# Editing a minibinder against a hemerythrin family protein

The target was a hemerythrin family protein from Campylobacterales, possibly a single domain of it. Its site spanned two helical stretches and an adjoining loop, mixing hydrophobic and polar side chains.

Target sequence: MLPVWKSRYSVNHTGLDAQHKELFRLAAQVYGLDASAATKARISSLMQAFYAYIKNHFSEEEEYMRIIGYPKLEEHRKQHQEITASLNKIIKQSQSLKEIRVSMRMVVKLWLVNHILEHDMQYERWRKKERHRKIQEADEEYEDI

The starting binder, 69 residues long: MSPEERQLQREARELIAEADRVARGGSAGERARVKREKDVLAPRINRYARDSDDADELLVLLDLKVMVI

All structures and changes in binding described here came from computation, not measurement. Each step edited the running best and was compared with it. Edited positions always belong to the binder.

The binder initially engaged the site mainly through its third helix and the preceding loop, reaching target K40, S44, Q48 and Y51 on one stretch and residues from N88 to I100 on the other.

## Step 1: D to E at positions 53 and 56, K to S at position 65

Predicted affinity decreased sharply, and no reliable pose emerged. Binder D53 had formed a salt bridge with target K40, which D56 also touched. Binder K65 had hydrogen-bonded to the backbone of target I91, K92 and S94. Serine is probably too short to do the same, though the edits were not separated.

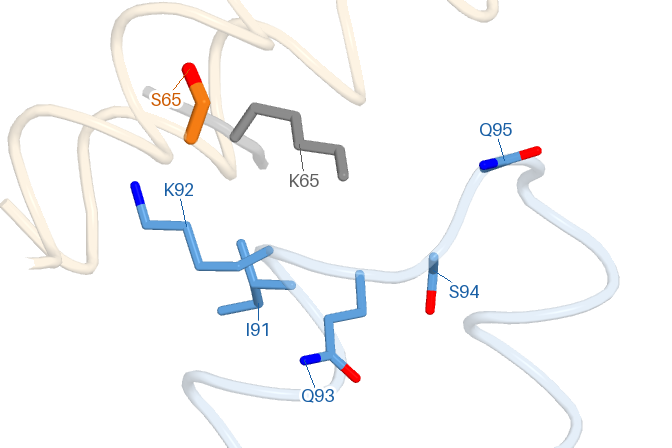
K to S at position 65 near target I91, K92 and S94, with the old side chain gray, the new one orange and target residues blue. Throughout, dashed lines are the polar contacts of just the one model drawn; a bond that most other predictions lack is treated as absent in the text.

## Step 2: D to F at position 20

This variant scored below the running best. The aspartate, in the first helix, had only grazed target K92 and Q95. An aromatic ring may suit that polar edge poorly, but the variant could not be placed with confidence.

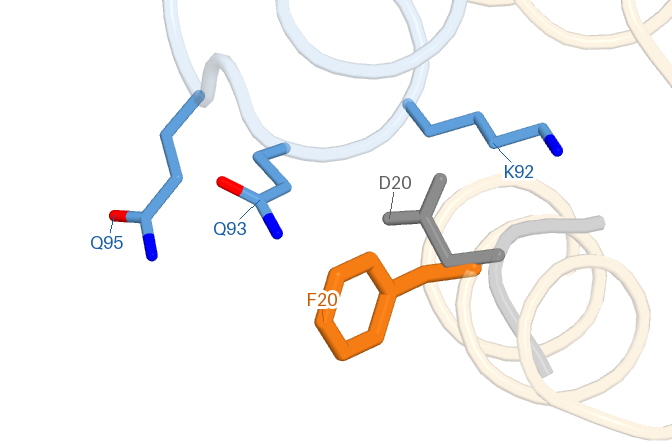
D to F at position 20, near target K92, Q93 and Q95.

## Step 3: L to K at position 61

With lysine here, the design was predicted to bind much worse, and its pose was uncertain. The third-helix leucine had rested against target S96, close to hydrophobic L97 and I100, where a charge may be costly to bury.

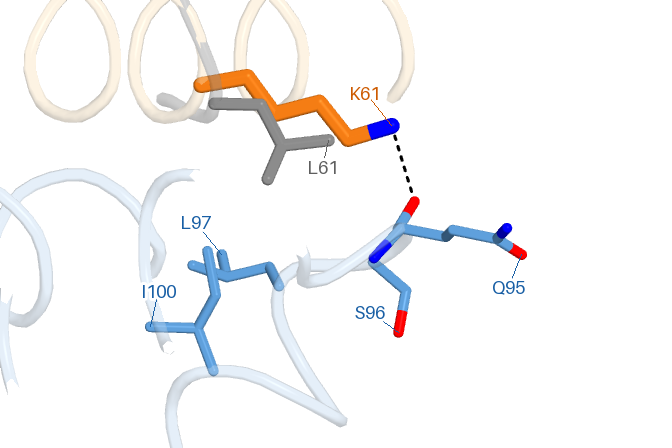
L to K at position 61, with target Q95, S96, L97 and I100.

## Step 4: D to L at position 63

The modelled interface improved greatly, and this design became the running best. Where the third-helix aspartate had brushed target S44 and Q48, leucine settled against Q48. It plausibly covered the glutamine's carbon chain without the cost of stripping water from a charge.

Elsewhere, binder N46 gained a hydrogen bond to target Q48, and A55 a backbone hydrogen bond to target K40. Binder A23 and D56 lost their packing against target K92 and K40, respectively.

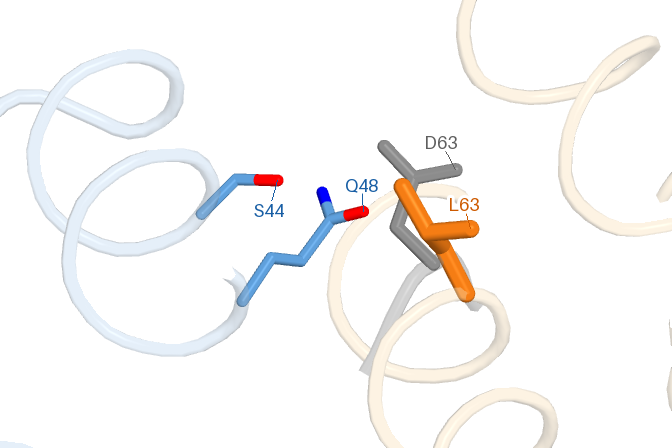
D to L at position 63, beside target S44 and Q48.

## Step 5: D to M at position 56, L to R at position 58, L to N at position 63

The combination came out far behind in the prediction. Methionine reached target A41, position 58 still had no lasting contact, and asparagine only skimmed target S44 and Q48. Binder E57 exchanged its hold on target L97 for a salt bridge with K40, while binder A55 lost its bond to that lysine. Losing the leucine's packing may have contributed.

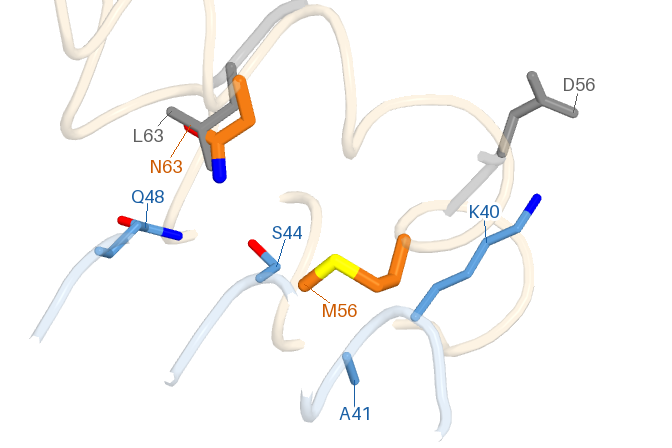
D to M at position 56 and L to N at position 63 near target K40, A41, S44 and Q48, with the old binder overlaid on the new pose.

## Step 6: E to H at position 57, V to E at position 60, L to I at position 61

Predicted affinity fell steeply, leaving no dependable pose. All the original side chains had touched target L97, and E57 had also hydrogen-bonded to its backbone. Placing a charge beside that leucine at position 60 was one possible cause.

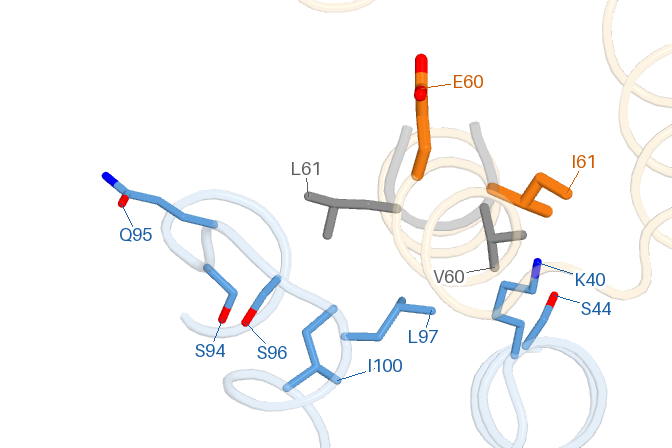
V to E at position 60 and L to I at position 61, overlaid on the earlier pose near target S44, S96 and L97.

## Step 7: V to K at position 60, L to N at position 63, K to P at position 65

These edits scored far below the running best and gave no trustworthy pose. They replaced the side chains meeting target L97, Q48 and the backbone around K92. Proline also tends to disrupt helices, so several explanations were possible.

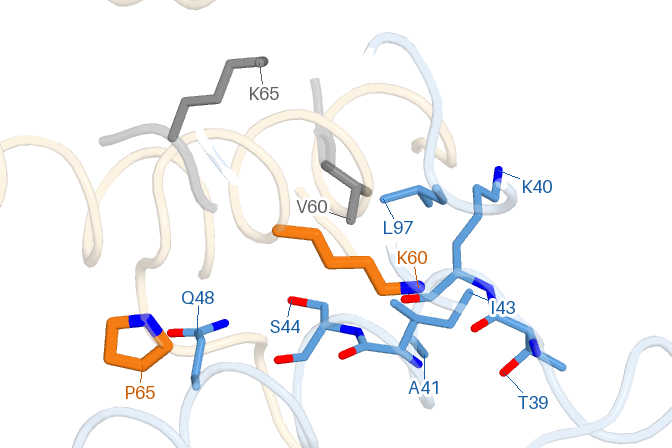
V to K at position 60 and K to P at position 65, overlaid on the earlier pose with target K40, S44 and L97.

## Step 8: K to R at position 35

The modelled interface deteriorated markedly. Neither residue at this second-helix position held a steady target contact. Some starting contacts returned, including the salt bridge from binder D53 to target K40, but binder N46 and A55 lost their hydrogen bonds and L61 left target Q95. The contacts did not explain how this edit caused that.

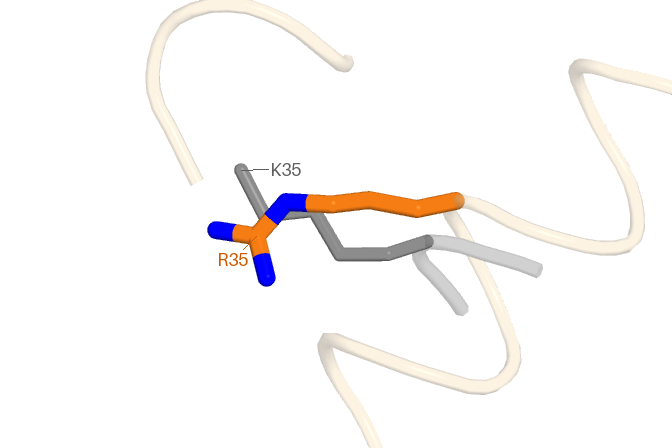
K to R at position 35, with the old binder overlaid on the new pose and no target residue close enough to draw.

## Step 9: D to L at position 56

Leucine in this loop was predicted to bind much worse. It lay against target K40 and A41, whereas aspartate had scarcely reached K40. However, the hydrogen bonds from binder N46 and A55 disappeared, as did the contact between binder L61 and target Q95. The added packing apparently did not make up for them.

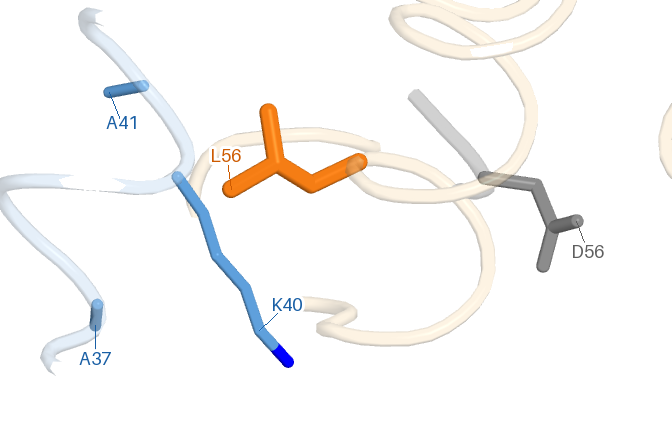
D to L at position 56, near target A37, K40 and A41.

## Step 10: M to K at position 67

Predicted affinity decreased greatly, and the binder found no convincing pose. Methionine, near the end of the third helix, had lain against target Q48 and Y51. Lysine is similarly long and flexible, so its charge was the likely problem.

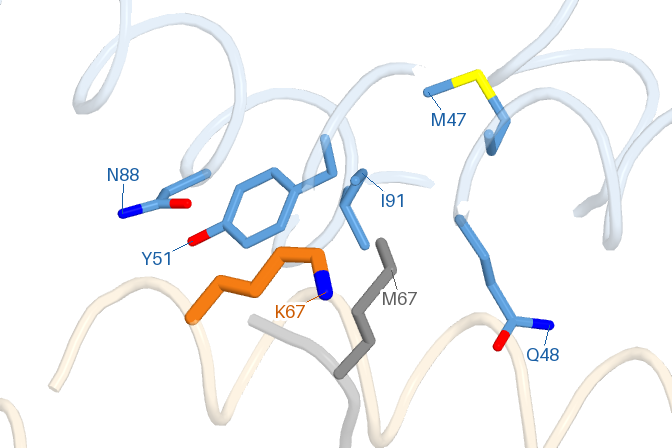
M to K at position 67, overlaid on the earlier pose with target M47, Q48 and Y51.

## Step 11: A to V at position 42

Valine came out behind in the prediction, and the binder adopted another pose. Neither side chain made a persistent target contact. Valine may have disturbed the second helix, but the contacts offered no explanation.

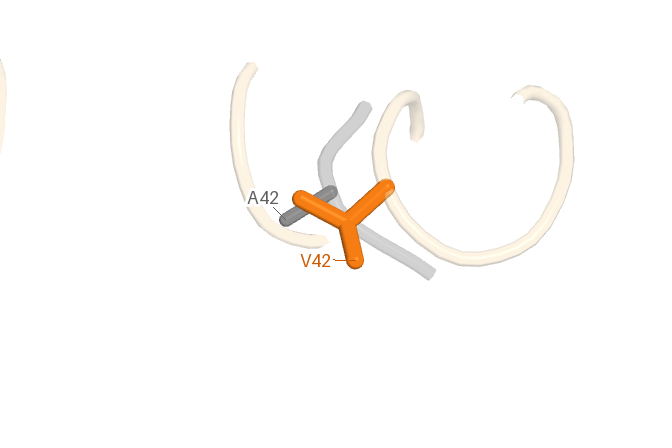
A to V at position 42, with the old binder overlaid on the new pose and no target residue within drawing range.

## Step 12: N to F at position 46, L to F at position 63, K to R at position 65

The variant scored below the running best. F46 traded a hydrogen bond to target Q48 for packing against S44, S45 and Q48, and F63 covered S44 and Q48. Arginine kept the bonds to the backbone of target I91 and S94 but not K92, and binder L61 left target Q95. Lost hydrogen bonds may have outweighed the broader packing.

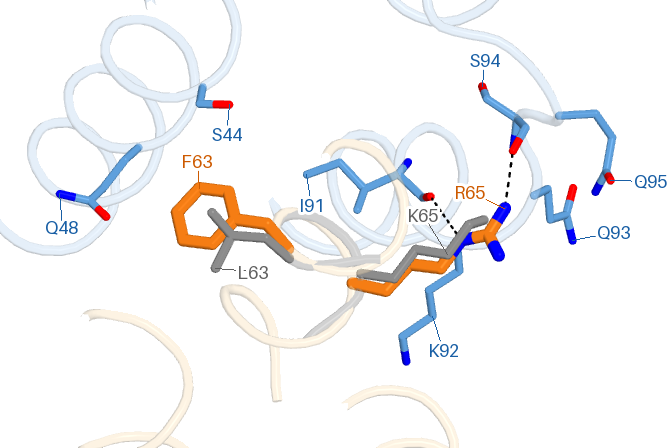
L to F at position 63 and K to R at position 65, with target S44, Q48, I91, K92 and S94.

## Step 13: K to R at position 35, S to N at position 52, A to Y at position 55

Predicted affinity increased, making this the running best. In the loop, tyrosine kept alanine's backbone hydrogen bond to target K40 and added packing against it, as suits an aromatic ring beside a lysine. Positions 35 and 52 remained without stable contacts, and binder E57 lost its bond to the backbone of target L97.

Tyrosine was a plausible contributor, especially as R35 alone had fared badly, but no variant isolated it.

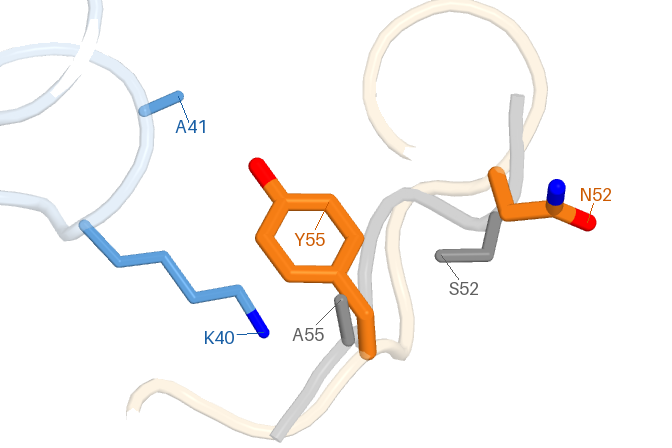
S to N at position 52 and A to Y at position 55, near target K40 and A41.

## Step 14: E to K at position 57, L to A at position 64, K to E at position 65

This design was predicted to bind far worse and lacked a reliable pose. Binder E57 had touched target K40 and L97, and L64 had met target M47. Lysine could repel target K40, alanine could leave a gap, and glutamate cannot donate the hydrogen bonds that binder K65 made. Any of these might have mattered.

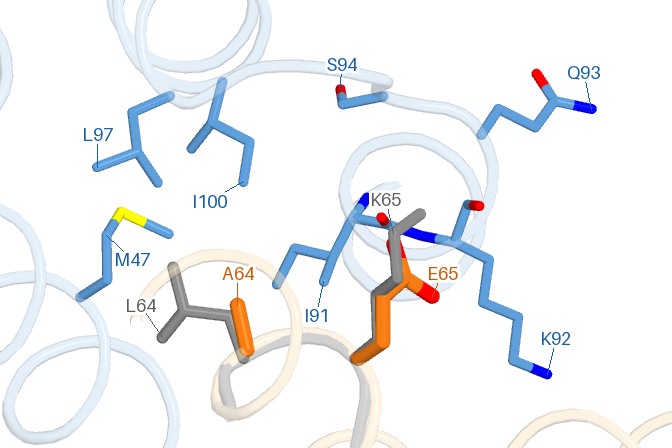
L to A at position 64 and K to E at position 65, overlaid on the earlier pose with target M47, I91, K92 and S94.

## Step 15: L to Y at position 64

The modelled interface deteriorated severely, with no credible pose. Leucine had fitted against target M47 amid hydrophobic neighbours. That space may be too tight for tyrosine, or unsuited to its hydroxyl.

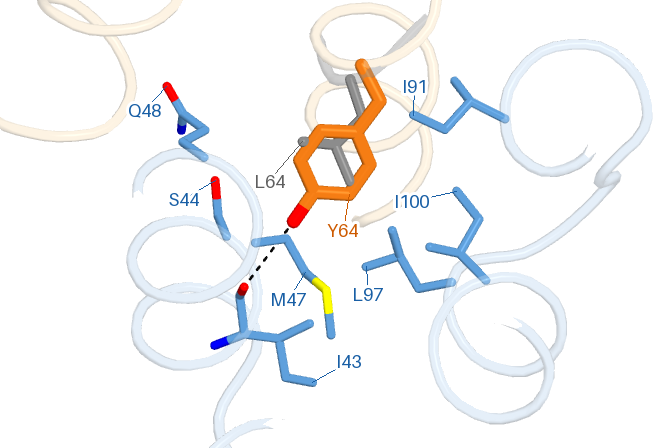
L to Y at position 64, among target M47, I91, L97 and I100.

## Step 16: D to W at position 54

Tryptophan scored far below the running best, and the pose moved. The loop aspartate had lightly touched target K40, while tryptophan found no steady partner. Binder Y55 lost its hydrogen bond to that lysine, E57 its packing there, and N46 its bond to target Q48. The bulky ring may have unsettled the loop.

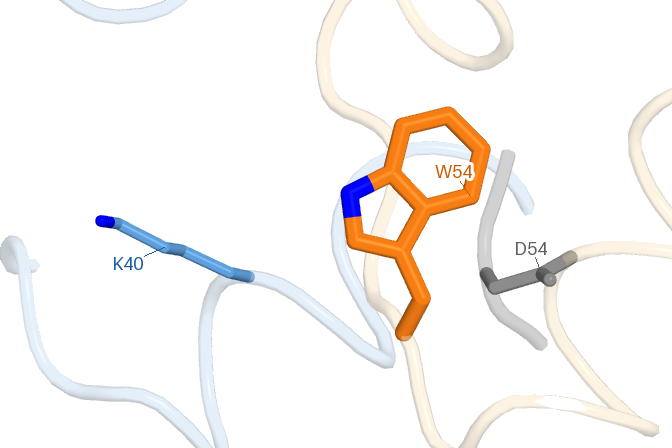
D to W at position 54, near target K40.

## Step 17: V to L at position 68

Predicted affinity dropped substantially. Valine had nestled among target Y51, N88, I91 and K92, but leucine kept no stable contact. Binder L61 also left target S96 and L97, and L63 left Q48. This recess seemed to need valine's compact shape.

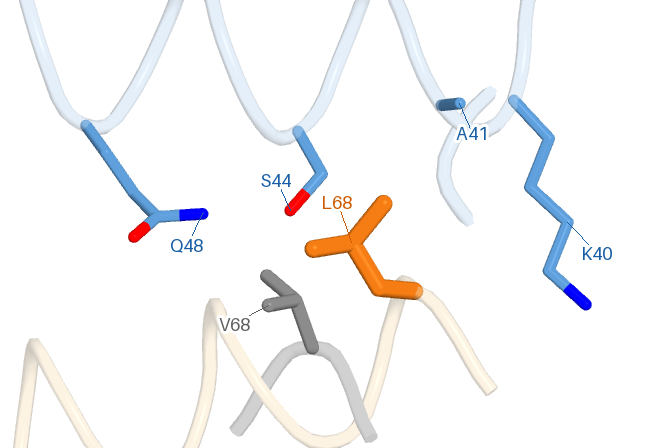
V to L at position 68, with the old binder overlaid on the new pose and target K40, A41, S44 and Q48 drawn.

## What the predictions favor

The overall best came from step 13. It carried K to R at position 35, S to N at position 52, A to Y at position 55 and D to L at position 63. Its interface was modelled with confidence, and it was predicted to bind far better than the start.

Final sequence: MSPEERQLQREARELIAEADRVARGGSAGERARVRREKDVLAPRINRYARDNDDYDELLVLLLLKVMVI

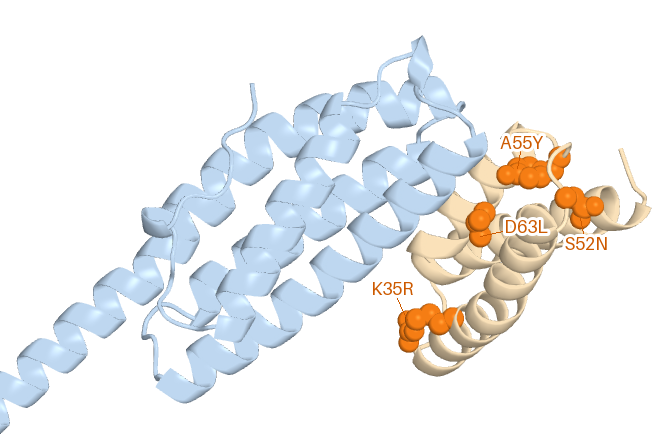
The final complex, with the target pale blue, the binder pale orange and the changed side chains as orange spheres.

The predictions favored a largely hydrophobic third helix on the binder: L61 by target Q95 to L97, L63 against Q48, L64 against M47, M67 against Q48 and Y51, and compact V68 between Y51 and I91.

They also favored keeping binder N46 bonded to target Q48 and the backbone at position 55 bonded to target K40, possibly helped by an aromatic side chain. Binder E57 and V60 against target L97, and K65 as a long hydrogen-bond donor to the target backbone, appeared worth keeping, although they were only changed in combinations.

The predictions argued against lysine at positions 61 and 67, aspartate at 63, larger side chains at 64 and 68, and bulky hydrophobic residues at 20, 54 and 56.